Side-chain changes in a minibinder against RNA polymerase sigma-70

The binder covered a mostly helical surface of RNA polymerase subunit sigma-70 from Bacteroidota, where hydrophobic side chains lay among glutamates and arginines.

Target sequence: MNKDHSNTVSDDVLLKHICLHDDHGSFTMLYDRYWNKALAIAYNLTKDKSVAKDIVQDVFISFWNRRTTLEINNFDSYLATSLKFSVFSHFEKERRRRIIREEKLEIKQEAILDEQIESMFTTDYFSNLLEHLPEKCKLVVQYSRIEDMKNAEIAKTMNISEKTVEGHLTKGLKIIRNKFRY

The starting design, a 65-residue minibinder, met this surface with two helices.

Starting sequence: SEPERRRAYALKEVDKAGRAFRLKQRQFANGSATESDVDIAMDAQIDKAFQHLAAKKKLREAEAQ

Folding the sequences together gives this model.
Amino acid sequence: MNKDHSNTVSDDVLLKHICLHDDHGSFTMLYDRYWNKALAIAYNLTKDKSVAKDIVQDVFISFWNRRTTLEINNFDSYLATSLKFSVFSHFEKERRRRIIREEKLEIKQEAILDEQIESMFTTDYFSNLLEHLPEKCKLVVQYSRIEDMKNAEIAKTMNISEKTVEGHLTKGLKIIRNKFRY
Amino acid sequence: SEPERRRAYALKEVDKAGRAFRLKQRQFANGSATESDVDIAMDAQIDKAFQHLAAKKKLREAEAQ
Repeated sequence: MNKDHSNTVSDDVLLKHICLHDDHGSFTMLYDRYWNKALAIAYNLTKDKSVAKDIVQDVFISFWNRRTTLEINNFDSYLATSLKFSVFSHFEKERRRRIIREEKLEIKQEAILDEQIESMFTTDYFSNLLEHLPEKCKLVVQYSRIEDMKNAEIAKTMNISEKTVEGHLTKGLKIIRNKFRY
Repeated sequence: SEPERRRAYALKEVDKAGRAFRLKQRQFANGSATESDVDIAMDAQIDKAFQHLAAKKKLREAEAQ
């Protein structure tokens, strides 16, 4: 085996060894490769280091336990999606614990609170995401999607060209999508 | 009020899109949906989130009058 090749073993090779041969070494390499990125994604969503660590560990444990039934074409995408799902499930469980602690569980009341908490989680994260866009991108996205302004009016308001408005809008929306994906 | 009803409706639409996105994420994880399917559901939730923020802004404006 070439030492130089072992440091850059592809995700596809690692996944094959994990999924077909139960290779703990390959699992450890994949875990080490993605742990920091996974933690950053989970922390960005939860704003809590302890919760983020637990979520990342749970996602990798679930991956290992399900390795024989999963078909993963892109581990980076699988990981990002699994982390978002696990974060959502975590907040859903925490919401249910608070409701039970304060009041008796009622199916109708629980269903209403589930929807409200899910929407607040999504909209709170989304609002925070908008506030951290580059300033020009944030203004253009807000004018376009919240104020329902056409590109020509945005251009006039900001004293820039319509082409520049389109550029900021494209860039801002791309940043938003990348944060939701990963 | 009309602005409050619009905000409440927009919020329900965020919930609906969120459930659809979560379903596609689970289907992707088990191999029964594509990454494109997840991206489409994600974009739908993003769109509904913008609509909810717009409705919140209109409600705040109406209350200030």

All structures and binding outcomes here were computer predictions, and none was measured. Each candidate was built from and compared with the reference, meaning the best design up to that point.

1. L11→Y, in the binder's first helix, left predicted affinity about the same. The pose shifted, but tyrosine rested against target S119 as leucine had, so the larger ring seemed to add little. The starting design remained the reference.

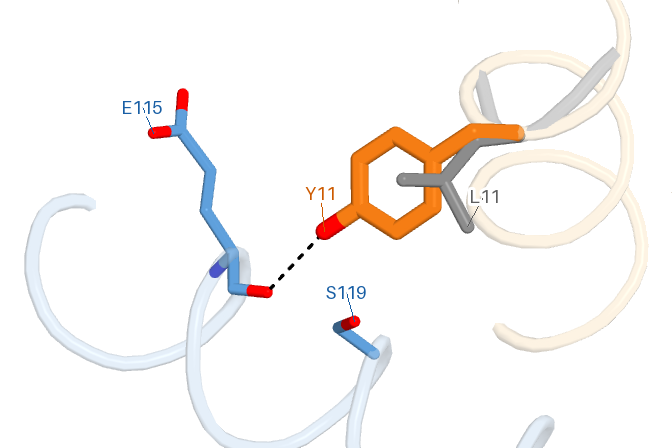
L11→Y near target E115 and S119, with the old binder laid onto the new pose, the old side chain gray, the new one orange and target residues blue. The close-ups each come from a single predicted structure, whose polar contacts are dashed; the text follows the consensus of the predictions, so the two can differ.

2. Together, A29→R, I46→D and F50→L were computed to be highly unfavorable and were not kept. In the reference, A29 had no steady target contact, while I46 and F50 on the second helix covered a hydrophobic patch including target F126 and I176. Burying aspartate's charge there and removing an aromatic ring were plausible costs, but the candidate gave no reliable pose, and the effects could not be separated.

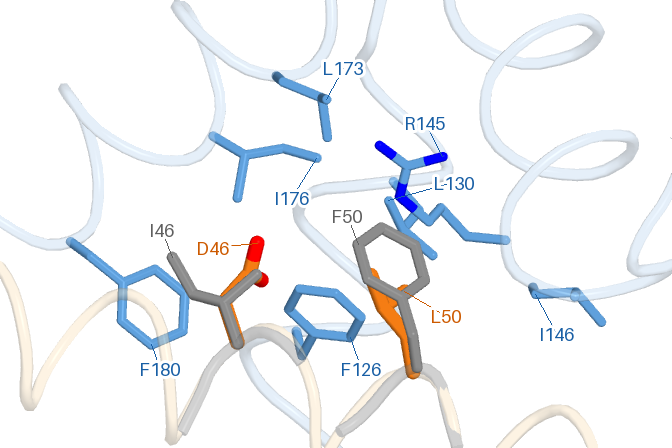
I46→D and F50→L, overlaid on the reference pose near target F126, L130, I176 and F180.

3. With V14→Q, F28→M and L53→G, the modelled interaction got much weaker, and the reference stood. Binder V14 had met target T122, L53 had lain against target F126 and I146, and F28 had lacked a steady partner. The new binding geometry was uncertain. Glycine may have cost both packing and helix stability, although the other changes could have contributed.

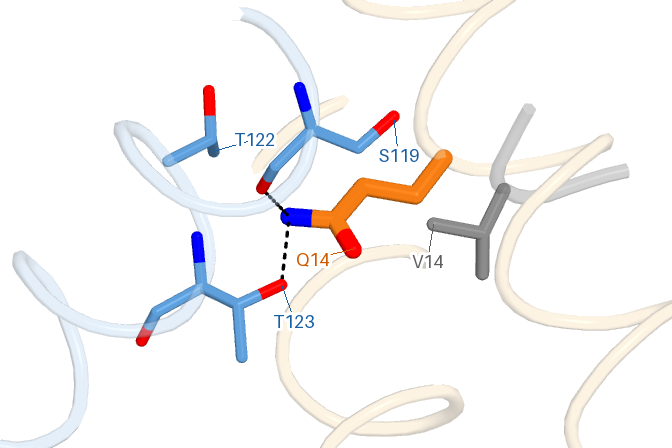
V14→Q beside target S119, T122 and T123.

4. A54→Y, in the second helix, was predicted to destabilize the complex and was dropped. Tyrosine touched target I146 as alanine had, and binder E35 gained a salt bridge to target R181. These contacts did not explain the decline.

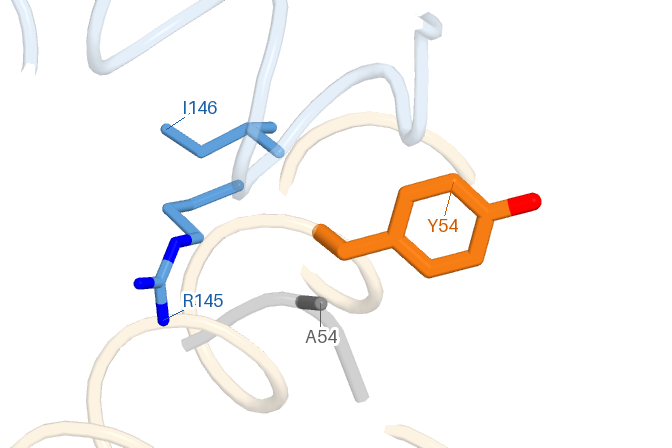
A54→Y beside target R145 and I146.

5. Predicted affinity was lower with I46→T, so isoleucine stayed. It had nestled among target F126, I176, R177 and F180, whereas the threonine candidate could not be placed reliably. Threonine branches like isoleucine but is smaller and carries a hydroxyl, which suggested that this site preferred nonpolar bulk.

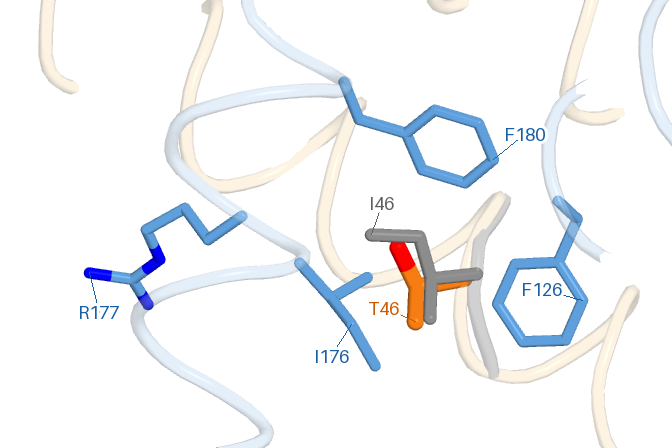
I46→T among target F126, I176, R177 and F180.

6. M42→A was computed to be roughly neutral and was not adopted. Methionine had stretched from the second helix across target R177, F180 and R181, while alanine only grazed R181. A side chain could evidently sit in the interface and still contribute little.

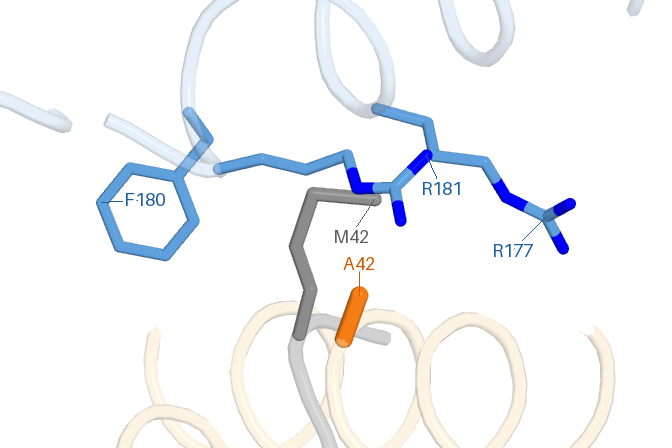
M42→A near target R177, F180 and R181.

7. The combination of Q25→N, A49→V and L53→S was predicted to destabilize the complex severely and was discarded. Binder Q25 had only brushed target T81 and F85, while A49 and L53 had both leaned on target F126. No dependable pose emerged. As in candidate 3, the loss of leucine's hydrophobic surface at position 53 was a suspect, but it was not tested alone.

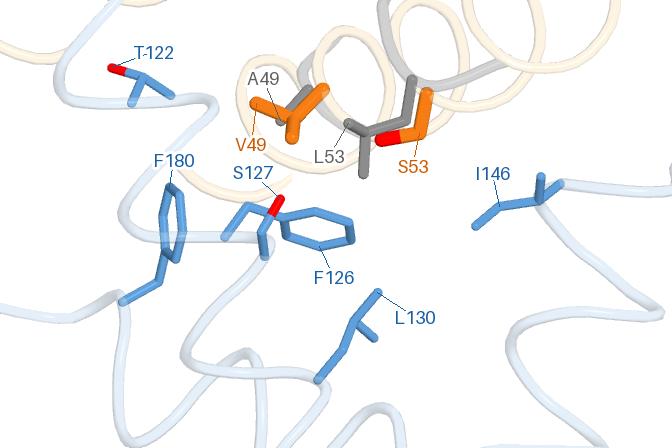
A49→V and L53→S near target T122, F126, L130 and I146.

8. K12→N, in the first helix, left the modelled interaction essentially unchanged. Lysine's faint contact with target E115 disappeared, and binder V14 picked up packing against target T123. Position 12 appeared peripheral, and the starting design was still the reference.

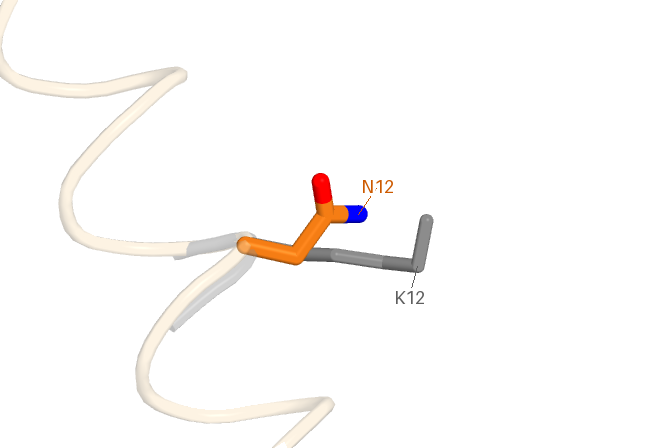
K12→N, with the old binder laid onto the new pose and no target residue near enough to draw.

9. D15→G was computed to be favorable, and this candidate became the reference. Aspartate on the first helix had hydrogen-bonded to target S119, but it also held a negative charge near target E115 and E118. Glycine removed that charge and bonded to S119 through its backbone. Elsewhere, binder Q45 gained a hydrogen bond to target E118, and binder F50 lost its packing against target I146. Relief of repulsion probably outweighed glycine's usual cost in a helix.

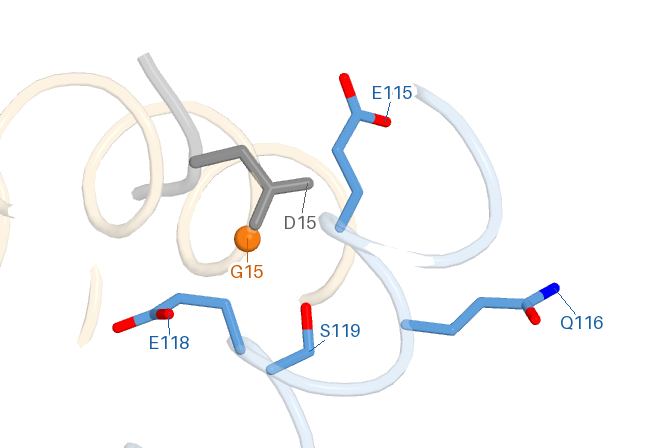
D15→G near target E115, Q116, E118 and S119.

10. With F21→Y, also in the first helix, predicted affinity was higher, and the change was carried forward alongside G15. Phenylalanine had skimmed target F180, and tyrosine extended that light contact to the target's loop residues R181 and Y182. Its hydroxyl may have suited this more polar edge. However, binder Q45 lost its hydrogen bonds to target E118 and T122 and its packing against T122, so the contacts explained the gain only partly.

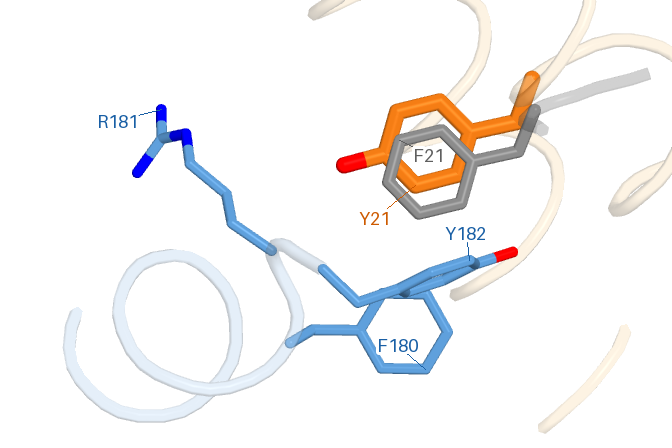
F21→Y beside target F180, R181 and Y182.

11. K12→R, R22→K and A49→L were jointly predicted to stabilize the complex, and all three entered the reference. Position 12 still had no steady partner, and K22 preserved the salt bridge to target E118. Where alanine had reached only target F126, L49 also met T122, T123 and F180. Binder R19 gained packing against target E115, while binder V14 lost it against target T123. Better filling of space by leucine was the likeliest explanation, though no candidate isolated it.

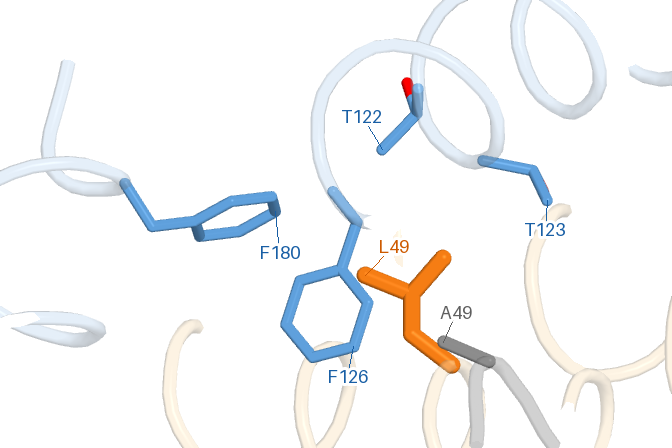
A49→L among target T122, T123, F126 and F180.

12. F50→I made the modelled interaction far weaker, so phenylalanine was retained. Its ring had reached target F126, L130, V141, R145 and L173, while isoleucine kept only F126 and R145. Hydrophobic character alone seemed insufficient, since the shorter, branched side chain missed the aliphatic residues of this pocket.

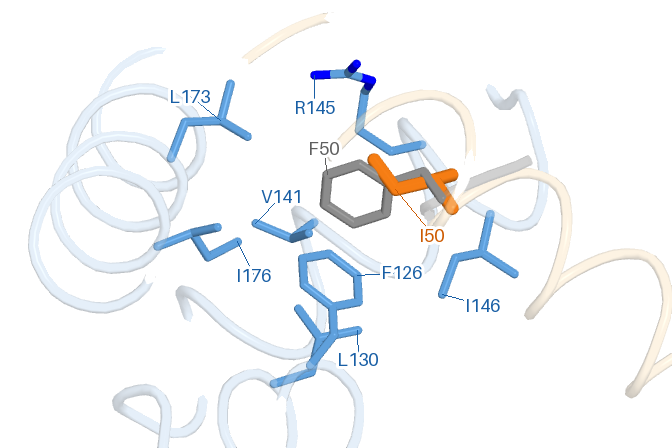
F50→I among target F126, L130, V141, R145 and L173.

13. Predicted affinity was far lower with R19→S, L49→Y and F50→D, and none was kept. Binder R19 had formed a salt bridge with target E115, while L49 and F50 had packed around target F126. Without a trustworthy pose, the causes could only be inferred. Serine lacked arginine's charge, tyrosine might have crowded its site, and aspartate would have brought charge into a largely nonpolar pocket.

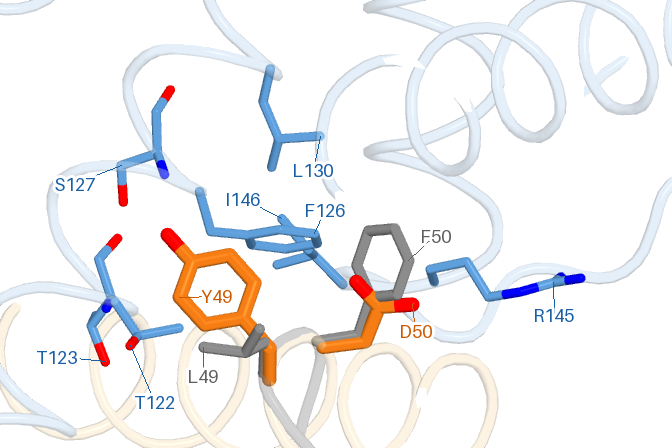
L49→Y and F50→D, overlaid on the reference pose near target T122, T123, F126, L130 and R145.

14. Y21→D was computed to be unfavorable, and the reference held. Tyrosine by now lay against target F180 and Y182, whereas aspartate made no lasting contact, even with nearby R181. An aromatic ring appeared more useful here than a negative charge.

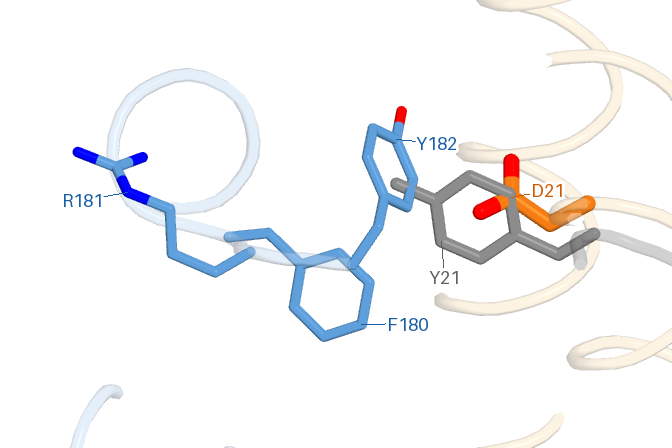
Y21→D near target F180, R181 and Y182.

15. L53→P was predicted to destabilize the complex greatly and was rejected. Leucine had covered target F126 and I146, and the proline candidate had no well-defined placement. Proline lacks a backbone amide hydrogen, so it may have distorted the second helix as well as removing that packing.

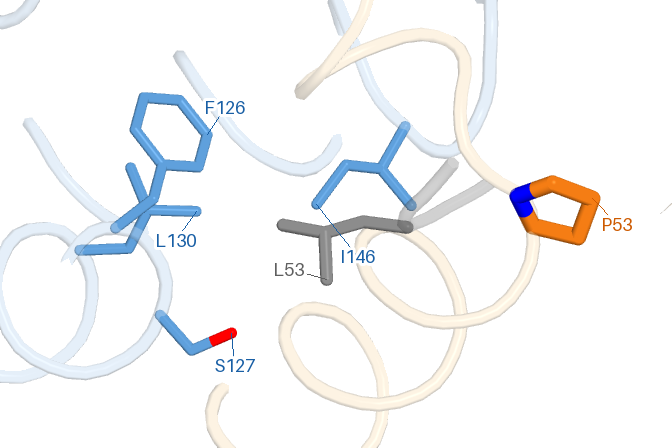
L53→P, overlaid on the reference pose near target F126, S127, L130 and I146.

The best design overall was candidate 11, with predicted affinity far higher than that of the start. It carried K12→R, D15→G, F21→Y, R22→K and A49→L, and its interface was modelled with confidence.

Final sequence: SEPERRRAYALREVGKAGRAYKLKQRQFANGSATESDVDIAMDAQIDKLFQHLAAKKKLREAEAQ

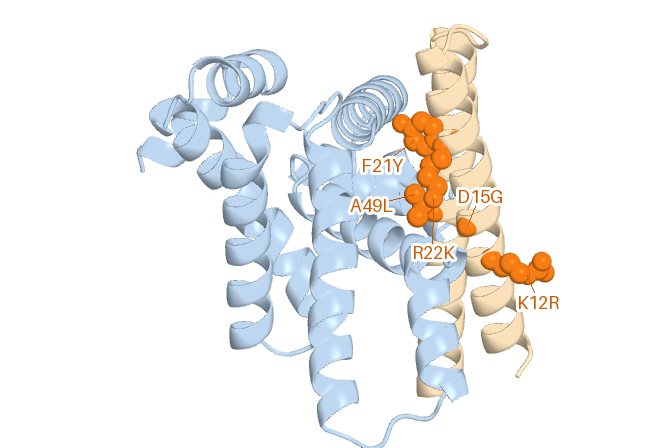
The final complex, with the target pale blue, the binder pale orange and side chains that differ from the start as orange spheres.

Against this target, the predictions favored a hydrophobic face on the binder's second helix, gathered around target F126. That meant isoleucine at 46, phenylalanine at 50, leucine at 53 and, on less direct evidence, leucine at 49. On the first helix, they favored tyrosine at 21 beside target F180 and Y182, and glycine over aspartate at 15 near the target's glutamates. Salt bridges bordered this core, pairing binder R19, K22, D39, D43 and K57 with target E115, E118, R181, R177 and E147, respectively, though their individual value was untested. Binder positions 11, 12 and 42 tolerated the changes tried. The predictions argued against negative charge at 15 or 21, polar residues at 46, loss of the ring at 50, proline and possibly small residues at 53, and tyrosine at 54.